# Substitutions in a minibinder against ArsD

The binder covers a surface of the arsenical resistance operon transcriptional repressor ArsD, from Pseudomonadota, where a largely nonpolar helical patch adjoins loops that offer both side chains and exposed backbone. The binder has 88 residues and meets this surface with its second and fourth helices. Nothing here is measured in the laboratory: the structures are predicted, and each effect is judged by computation.

Target sequence: MKKIEIFDPALCCSTGVCGATPDDELVRMAGIVESLKKKGYPVTRYNLGQEPAKFAENTLVKNLLEAEGSSALPIVIIDEVIAFSKSYPQEKDLLALL

Starting binder: GSMVERRIENLEVALEQAKSRRDAEELARVARELQMIYARYGPSPEMRRVGRLALEAFRESLRFLPESMESERFILKVQIESLEEKLQ

The two are predicted to dock like this:
């Protein structure tokens, strides 16, 4: 199974319903992540506000943030390749890479 | 309500103590906690003040962090930039 790593901006949580207003993109992405986990994909999410060290430890993430700044977030990595950045992918585009 | 307000007050005290000690690590910790409160309850006018406190704490942390700590300084710069964008 391909490994999926998601590097989120500083969110209060990844569900999309914990902030002052619901975030439809976060709700959508949380649904995709749940579906992938049920299929057996190893999916890990890192939050810039909670796990900041992880963003420097991953060389792909560090290099992209150095080149593009925080606007590169969110970053989705599949098997050590940057698959998506700047926005959360549509489900069909993510599934096409798995 | 009053639980969140007490937490903000405690973090403000911690912020001033960490600034006085030039404690970059504690400043970054306080900044992250203030940022998470802002993320949960913003962007109300009252919570924008909390966001600006977080930004101050990140900036002070970066100011006191030794230049040799390149990875930690890099992360602080990303956190500052990200929070600046949210506060615009």
């Amino acid at each position: 199974m391909k490994k999926i790593e998601i590097f989120d901006p500083a969110l209060c949580c990844s569900t999309g319903v914990c902030g002052a207003t619901p975030d439809d993109e976060l709700v959508r992405m949380a649904g995709i992540v749940e579906s992938l986990k049920k299929k057996g994909y190893p999916v890990t999410r890192y939050n810039l506000g909670q796990e900041p060290a992880k963003f420097a430890e991953n060389t792909l993430v560090k290099n992209l943030l150095e080149a593009e700044g925080s606007s590169a977030l969110p970053i989705v990595i599949i098997d050590e390749v940057i698959a998506f950045s700047k926005s959360y992918p549509q489900e069909k585009d993510l599934l096409a890479l798995l | 309500g009053s639980m969140v307000e007490r937490r903000i007050e405690n973090l403000e005290v911690a912020l001033e103590q960490a600034k006085s000690r030039r404690d970059a690590e504690e400043l970054a910790r306080v900044a992250r906690e203030l940022q998470m409160i802002y993320a949960r309850y913003g962007p109300s006018p009252e919570m924008r003040r909390v966001g600006r406190l977080a930004l101050e704490a990140f900036r002070e942390s970066l100011r006191f962090l030794p230049e040799s700590m390149e990875s930690e300084r890099f992360i602080l710069k990303v956190q500052i930039e990200s929070l600046e964008e949210k506060l615009q």

Each candidate is made from, and compared with, the best design so far, called the reference.

## 1. E85Q

Once E85Q is made, the predicted interaction is about the same as in the starting design. On helix 4, E85 only grazes target S70 and S71, whereas glutamine hydrogen-bonds to S70. Binder M36 meanwhile loses its packing against target L11. The substitution is not kept.

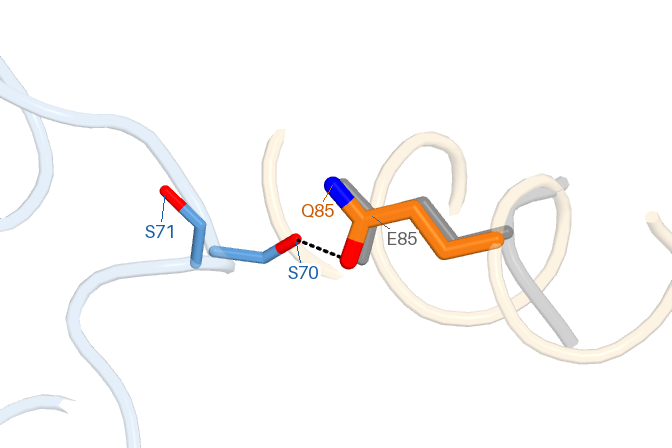
E85Q beside target S70 and S71, with the old side chain gray, the new one orange and target residues blue. These views use one predicted model apiece and draw its polar contacts as dashes; the discussion ignores those that don't recur across predictions.

## 2. I75F+E81Q

Modelled with the target, I75F+E81Q seems a far weaker binder and is discarded. In the reference, these helix 4 residues both engage the target: I75 lies against P52, F55 and A56, and E81 meets G69 and bonds to the S70 backbone. The candidate cannot be placed reliably, so crowding by the larger ring is only a possible cause.

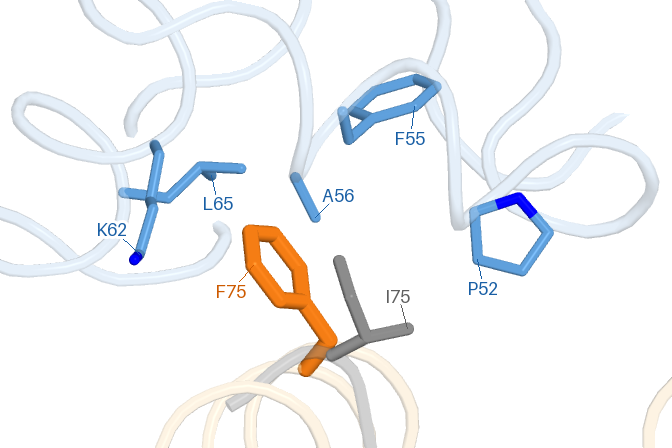
I75F with target P52, F55, A56, K62 and L65.

## 3. Q35I+M36H+I75N+S82D

Q35I+M36H+I75N+S82D is predicted to bind far less avidly than the reference. On helix 2, position 35 shifts from target A10 to L11, and H36 gives up methionine's packing against target L11 and C12. On helix 4, polar N75 retains only target P52, while D82 gains hydrogen bonds to target A10 and S70. Lost nonpolar packing may outweigh the new contacts, but no single substitution can be blamed, and none is kept.

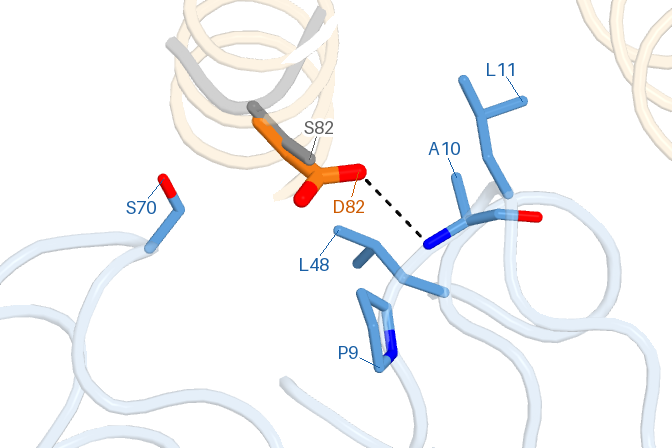
S82D among target P9, A10, L11, L48 and S70.

## 4. I75V

I75V appears beneficial to predicted binding and gives the new reference. Valine is one carbon smaller, and in this model it touches target P52 but no longer F55 or A56. Fewer contacts do not explain a gain; possibly a compact nonpolar side chain lets helix 4 settle more comfortably.

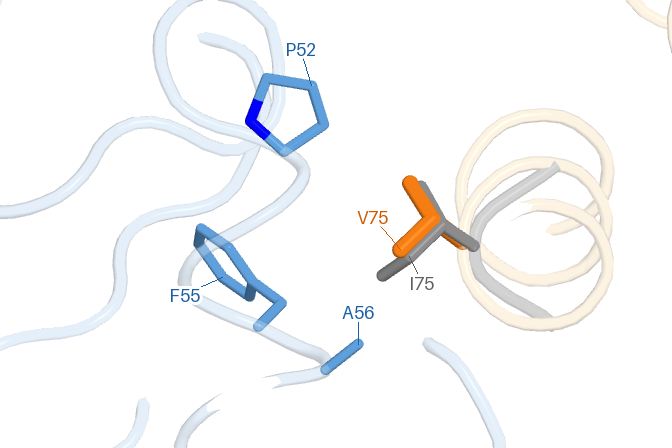
I75V facing target P52, F55 and A56.

## 5. A39L+S71D

A39L+S71D raises the computed affinity, and both substitutions are carried forward. On helix 2, A39 touches target C12, whereas the longer leucine reaches A10 and L11, and binder Q35 loses its packing with A10. On helix 4, S71 only brushes target A56, while aspartate rests against it and forms a salt bridge with target K62. Nonpolar coverage of the loop and charge pairing could each contribute.

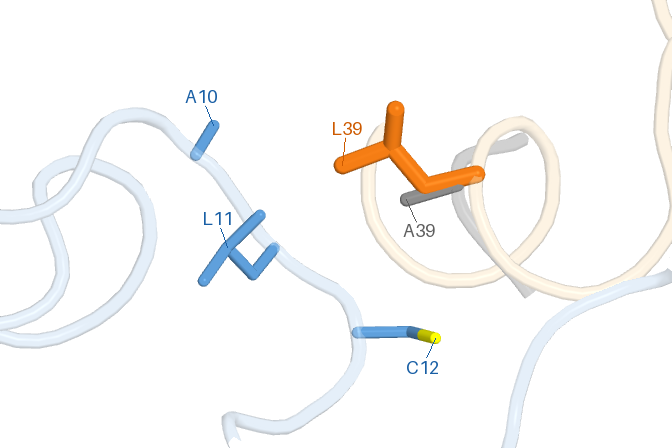
A39L against target A10, L11 and C12.

## 6. Q35S+S82R

With Q35S+S82R, the modelled interaction is severely undermined, and the reference stands. Serine at 35 loses glutamine's faint contact with target A10 and G49. Arginine at 82 lies against target P9 and S70 but lacks the backbone hydrogen bond that S82 has with S70. Binder R40 also loses its backbone bond to target A20. A bulky residue at 82 may shift the binder, although its effect is not isolated.

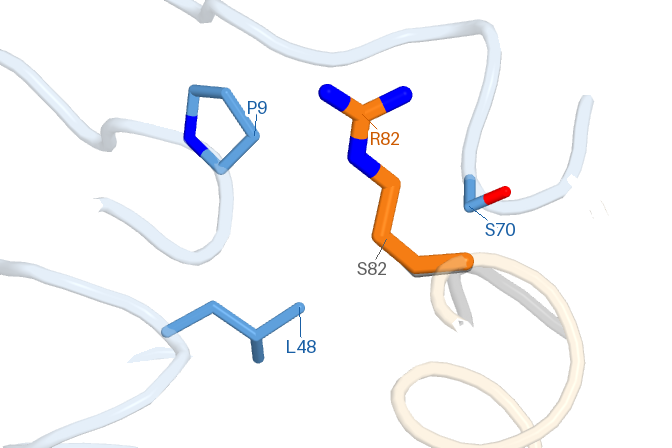
S82R near target P9, L48 and S70.

## 7. M36P+E81Q+E85Q+K86R

The M36P+E81Q+E85Q+K86R candidate is modelled as a stronger binder and becomes the reference, with all four substitutions. Proline on helix 2 surrenders most of methionine's contact with target L11, C12 and Q50. Nearby, binder L39 gains target C12, and binder R32 trades packing with target P52 for a backbone hydrogen bond with Q50.

On helix 4, Q81 keeps the bond to the target S70 backbone with less packing, Q85 remains marginal, and position 86 has no stable contact before or after. The contacts do not clearly explain the gain. Removing two negative charges may suit this net acidic target, or proline may adjust helix 2.

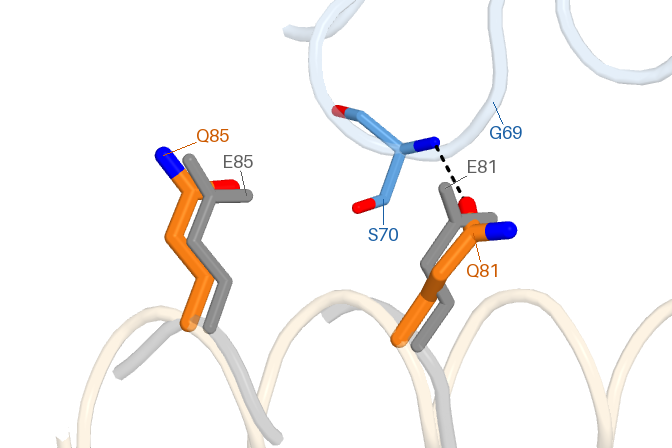
E81Q and E85Q beside target G69 and S70.

## 8. L39P+F74N

L39P+F74N is expected to bind far less avidly than the reference and is dropped. L39 covers target A10, L11 and C12, while F74 on helix 4 spans target A56, K62, L65 and E66. The candidate has no dependable binding geometry. It plausibly loses a nonpolar anchor on each helix, and proline may also distort helix 2.

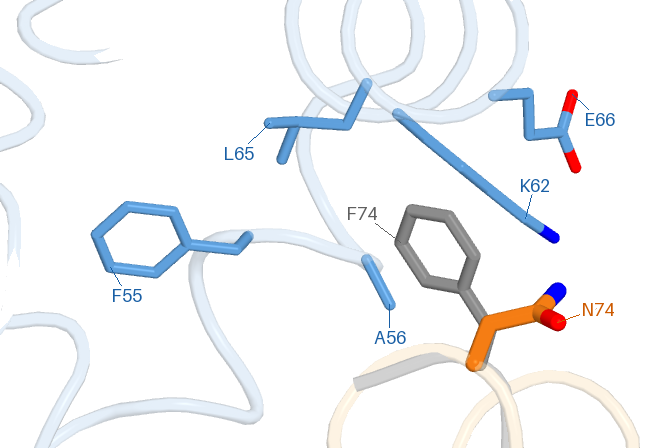
F74N, laid onto the reference pose, with target F55, A56, K62, L65 and E66.

## 9. Q85E

Q85E appears inconsequential for predicted binding, so Q85 stays. The restored glutamate hydrogen-bonds to target S70, which glutamine only skims. In candidate 1 it is glutamine that makes this bond, also without benefit, suggesting that neither the bond nor the charge here matters much alone.

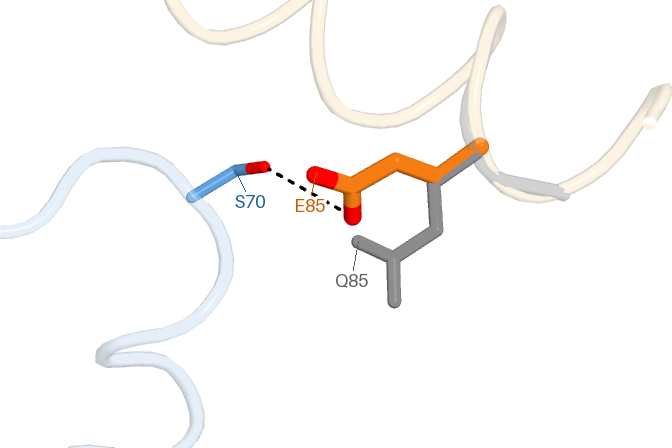
Q85E next to target S70.

## 10. P36G+Q79E

P36G+Q79E leaves the computed affinity about unchanged and is not adopted. Glycine loses proline's slight contact with target C12 and Q50. On helix 4, E79 still touches target L48 but loses P52 and the hydrogen bond to the L48 backbone, consistent with a carboxylate lacking the amide's donor. Binder R86 gains a bond to the target A10 backbone, which may help compensate.

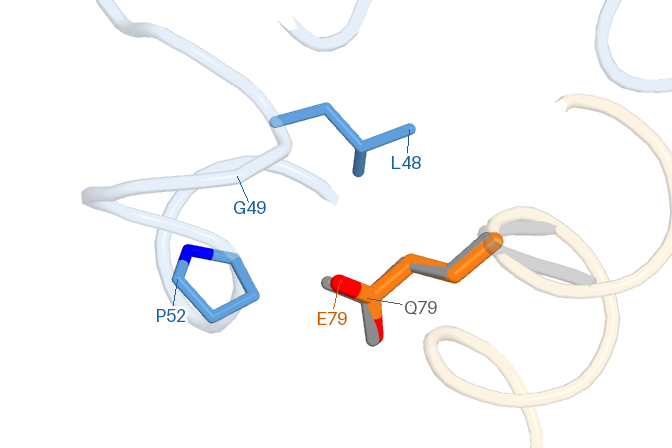
Q79E with target L48, G49 and P52.

## 11. R32M

After R32M, the predicted interaction is preserved at the reference's level. Methionine on helix 2 keeps both the packing and the backbone hydrogen bond with target Q50, and adds P52. A long side chain therefore seems sufficient here, with or without a charge. The reference keeps R32.

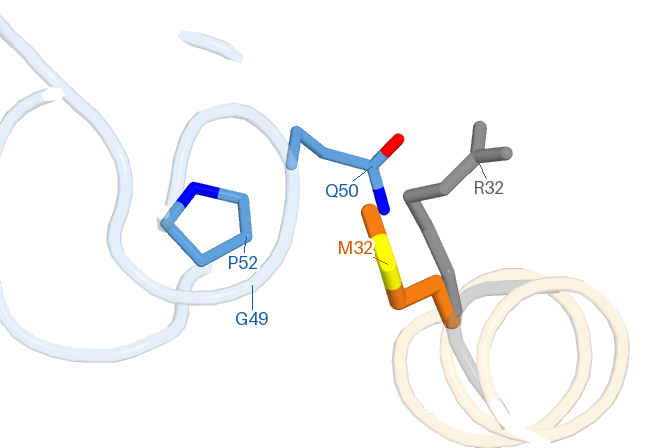
R32M alongside target G49, Q50 and P52.

## 12. P36F+F74L

In the model, P36F+F74L seems no different as a binder, and it is not kept. F36 rests against target C12, which proline scarcely reaches, but binder L39 loses that contact. L74 holds target K62, L65 and E66 while releasing A56. An aromatic ring at 74 thus appears dispensable, at least alongside F36.

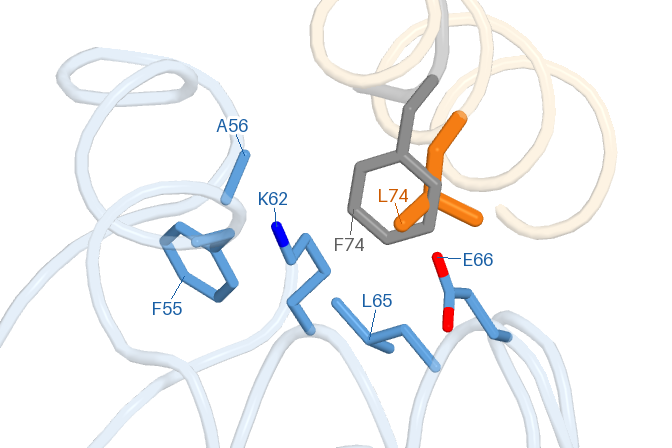
F74L among target F55, A56, K62, L65 and E66.

## 13. D71N

D71N is predicted to bind about as well as the reference, which keeps D71. Asparagine stays against target A56 and replaces the salt bridge to target K62 with a hydrogen bond. A neutral polar partner of similar size apparently serves that lysine equally well.

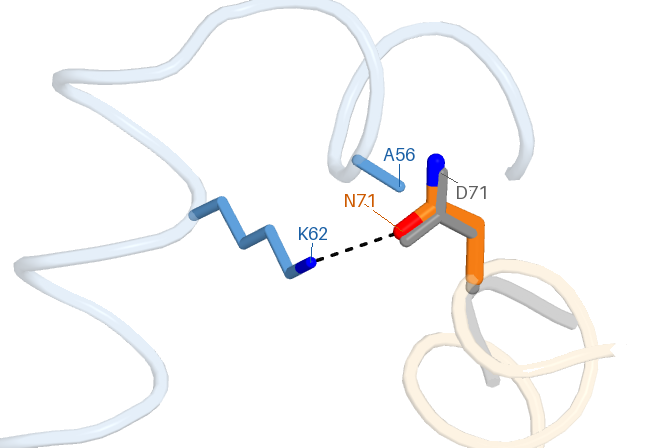
D71N facing target A56 and K62.

## 14. V75W+S82H

V75W+S82H appears strongly detrimental to predicted binding and is rejected. In the current reference V75 touches target P52 and A56, whereas tryptophan touches only P52. H82 keeps the backbone bond with target S70 and adds P9 and A10, while binder Q79 loses target P52. Both substitutions add bulk and may keep helix 4 from seating closely, though their shares are unknown.

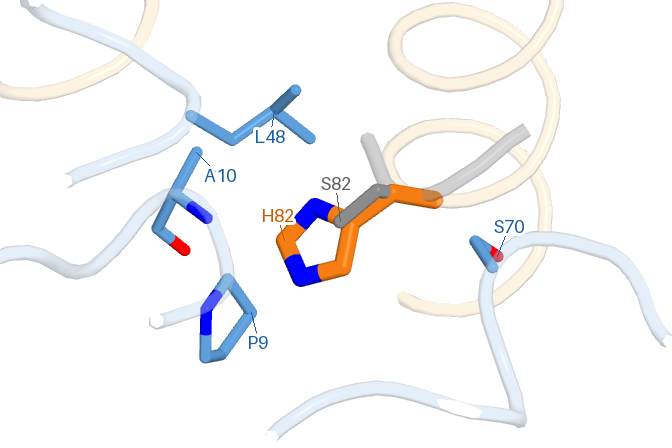
S82H near target P9, A10, L48 and S70.

## 15. Q35Y+L39F+R40Q+F74Y

Q35Y+L39F+R40Q+F74Y sharply lowers the computed affinity and is discarded. Binder Q35 and R40 have only glancing contacts in the reference, while L39 covers the target's A10 to C12 loop and F74 lies against its helical patch. No reliable complex emerges to show new contacts. Larger rings on helix 2, or a hydroxyl near target L65, might fit poorly.

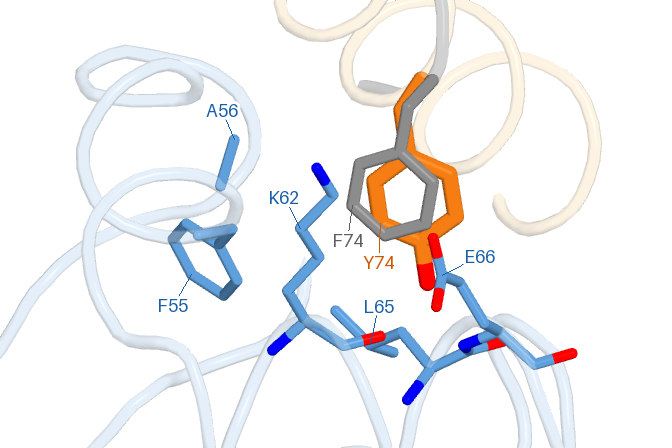
F74Y, superimposed on the reference pose, with target F55, A56, K62, L65 and E66.

## 16. Q79L

Once Q79L is made, the predicted interaction is weakened, so Q79 is retained. Leucine touches target L48 but loses P52 and the bond to the L48 backbone. E79 loses the same contacts without penalty in candidate 10, albeit alongside P36G, so the missing bond is an incomplete explanation. The position may prefer a polar side chain beside the loop backbone.

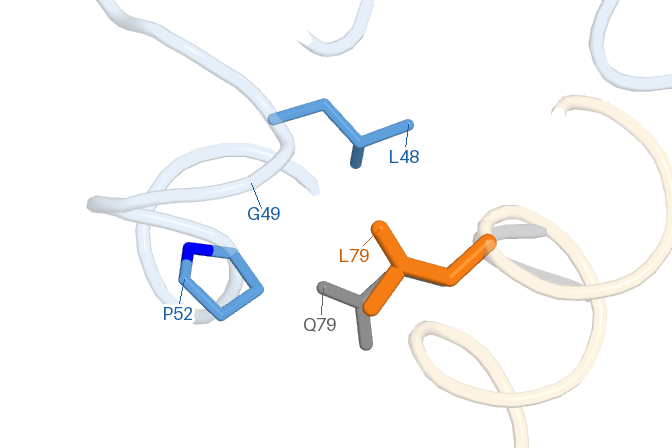
Q79L beside target L48, G49 and P52.

## 17. L39V+F74P+Q79M+S82A

Modelled in complex, L39V+F74P+Q79M+S82A seems a much weaker binder and is not kept. It shortens the side chain covering target A10 to C12, removes the ring against target L65, and replaces polar residues beside target L48 and S70. Its placement is too uncertain to assign contacts. Proline within helix 4 is a plausible cause, but is not tested separately.

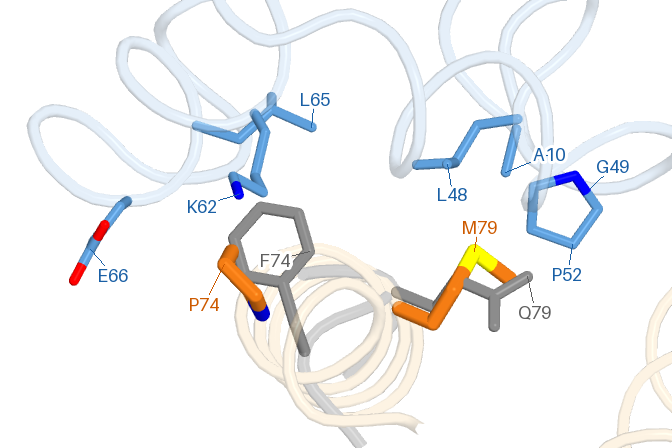
F74P and Q79M with target A10, L48, G49, P52, K62, L65 and E66.

## Final design and target preferences

The best design is candidate 7, which carries M36P+A39L+S71D+I75V+E81Q+E85Q+K86R. It is predicted to bind far better than the start, with a confidently modelled interface.

Final binder: GSMVERRIENLEVALEQAKSRRDAEELARVARELQPIYLRYGPSPEMRRVGRLALEAFRESLRFLPESMEDERFVLKVQIQSLEQRLQ

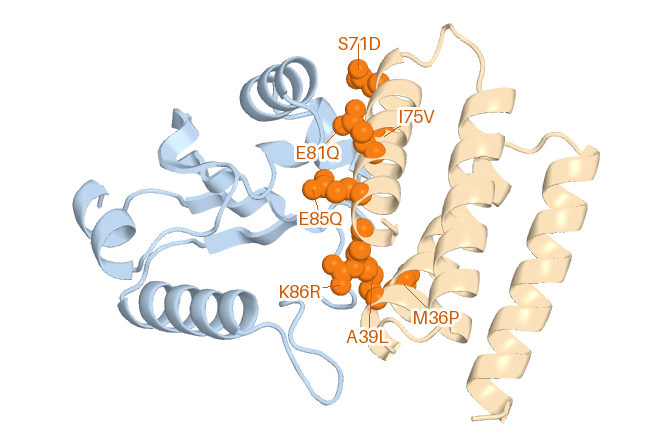
The final complex, with the target pale blue, the binder pale orange and side chains that differ from the start as orange spheres.

The predictions favor a nonpolar core of moderate size. On helix 4, this means phenylalanine or possibly leucine at 74 against target L65, a compact valine at 75 against target P52, and V78, never varied, against target L48 and L65. On helix 2, leucine at 39 covers target A10 to C12, and a long side chain at 32 meets target Q50.

Around this core they favor polar residues: aspartate or asparagine at 71 for target K62, glutamine or possibly glutamate at 79 beside target L48, and glutamine at 81 with a small serine at 82 for target S70. Binder positions 36 and 85 appear tolerant. Leucine at 79 is disfavored on its own. On the evidence of combined substitutions, the predictions also favor avoiding aromatics at 75, larger residues at 82, proline at 39 or 74, and polar groups at 74 or 75.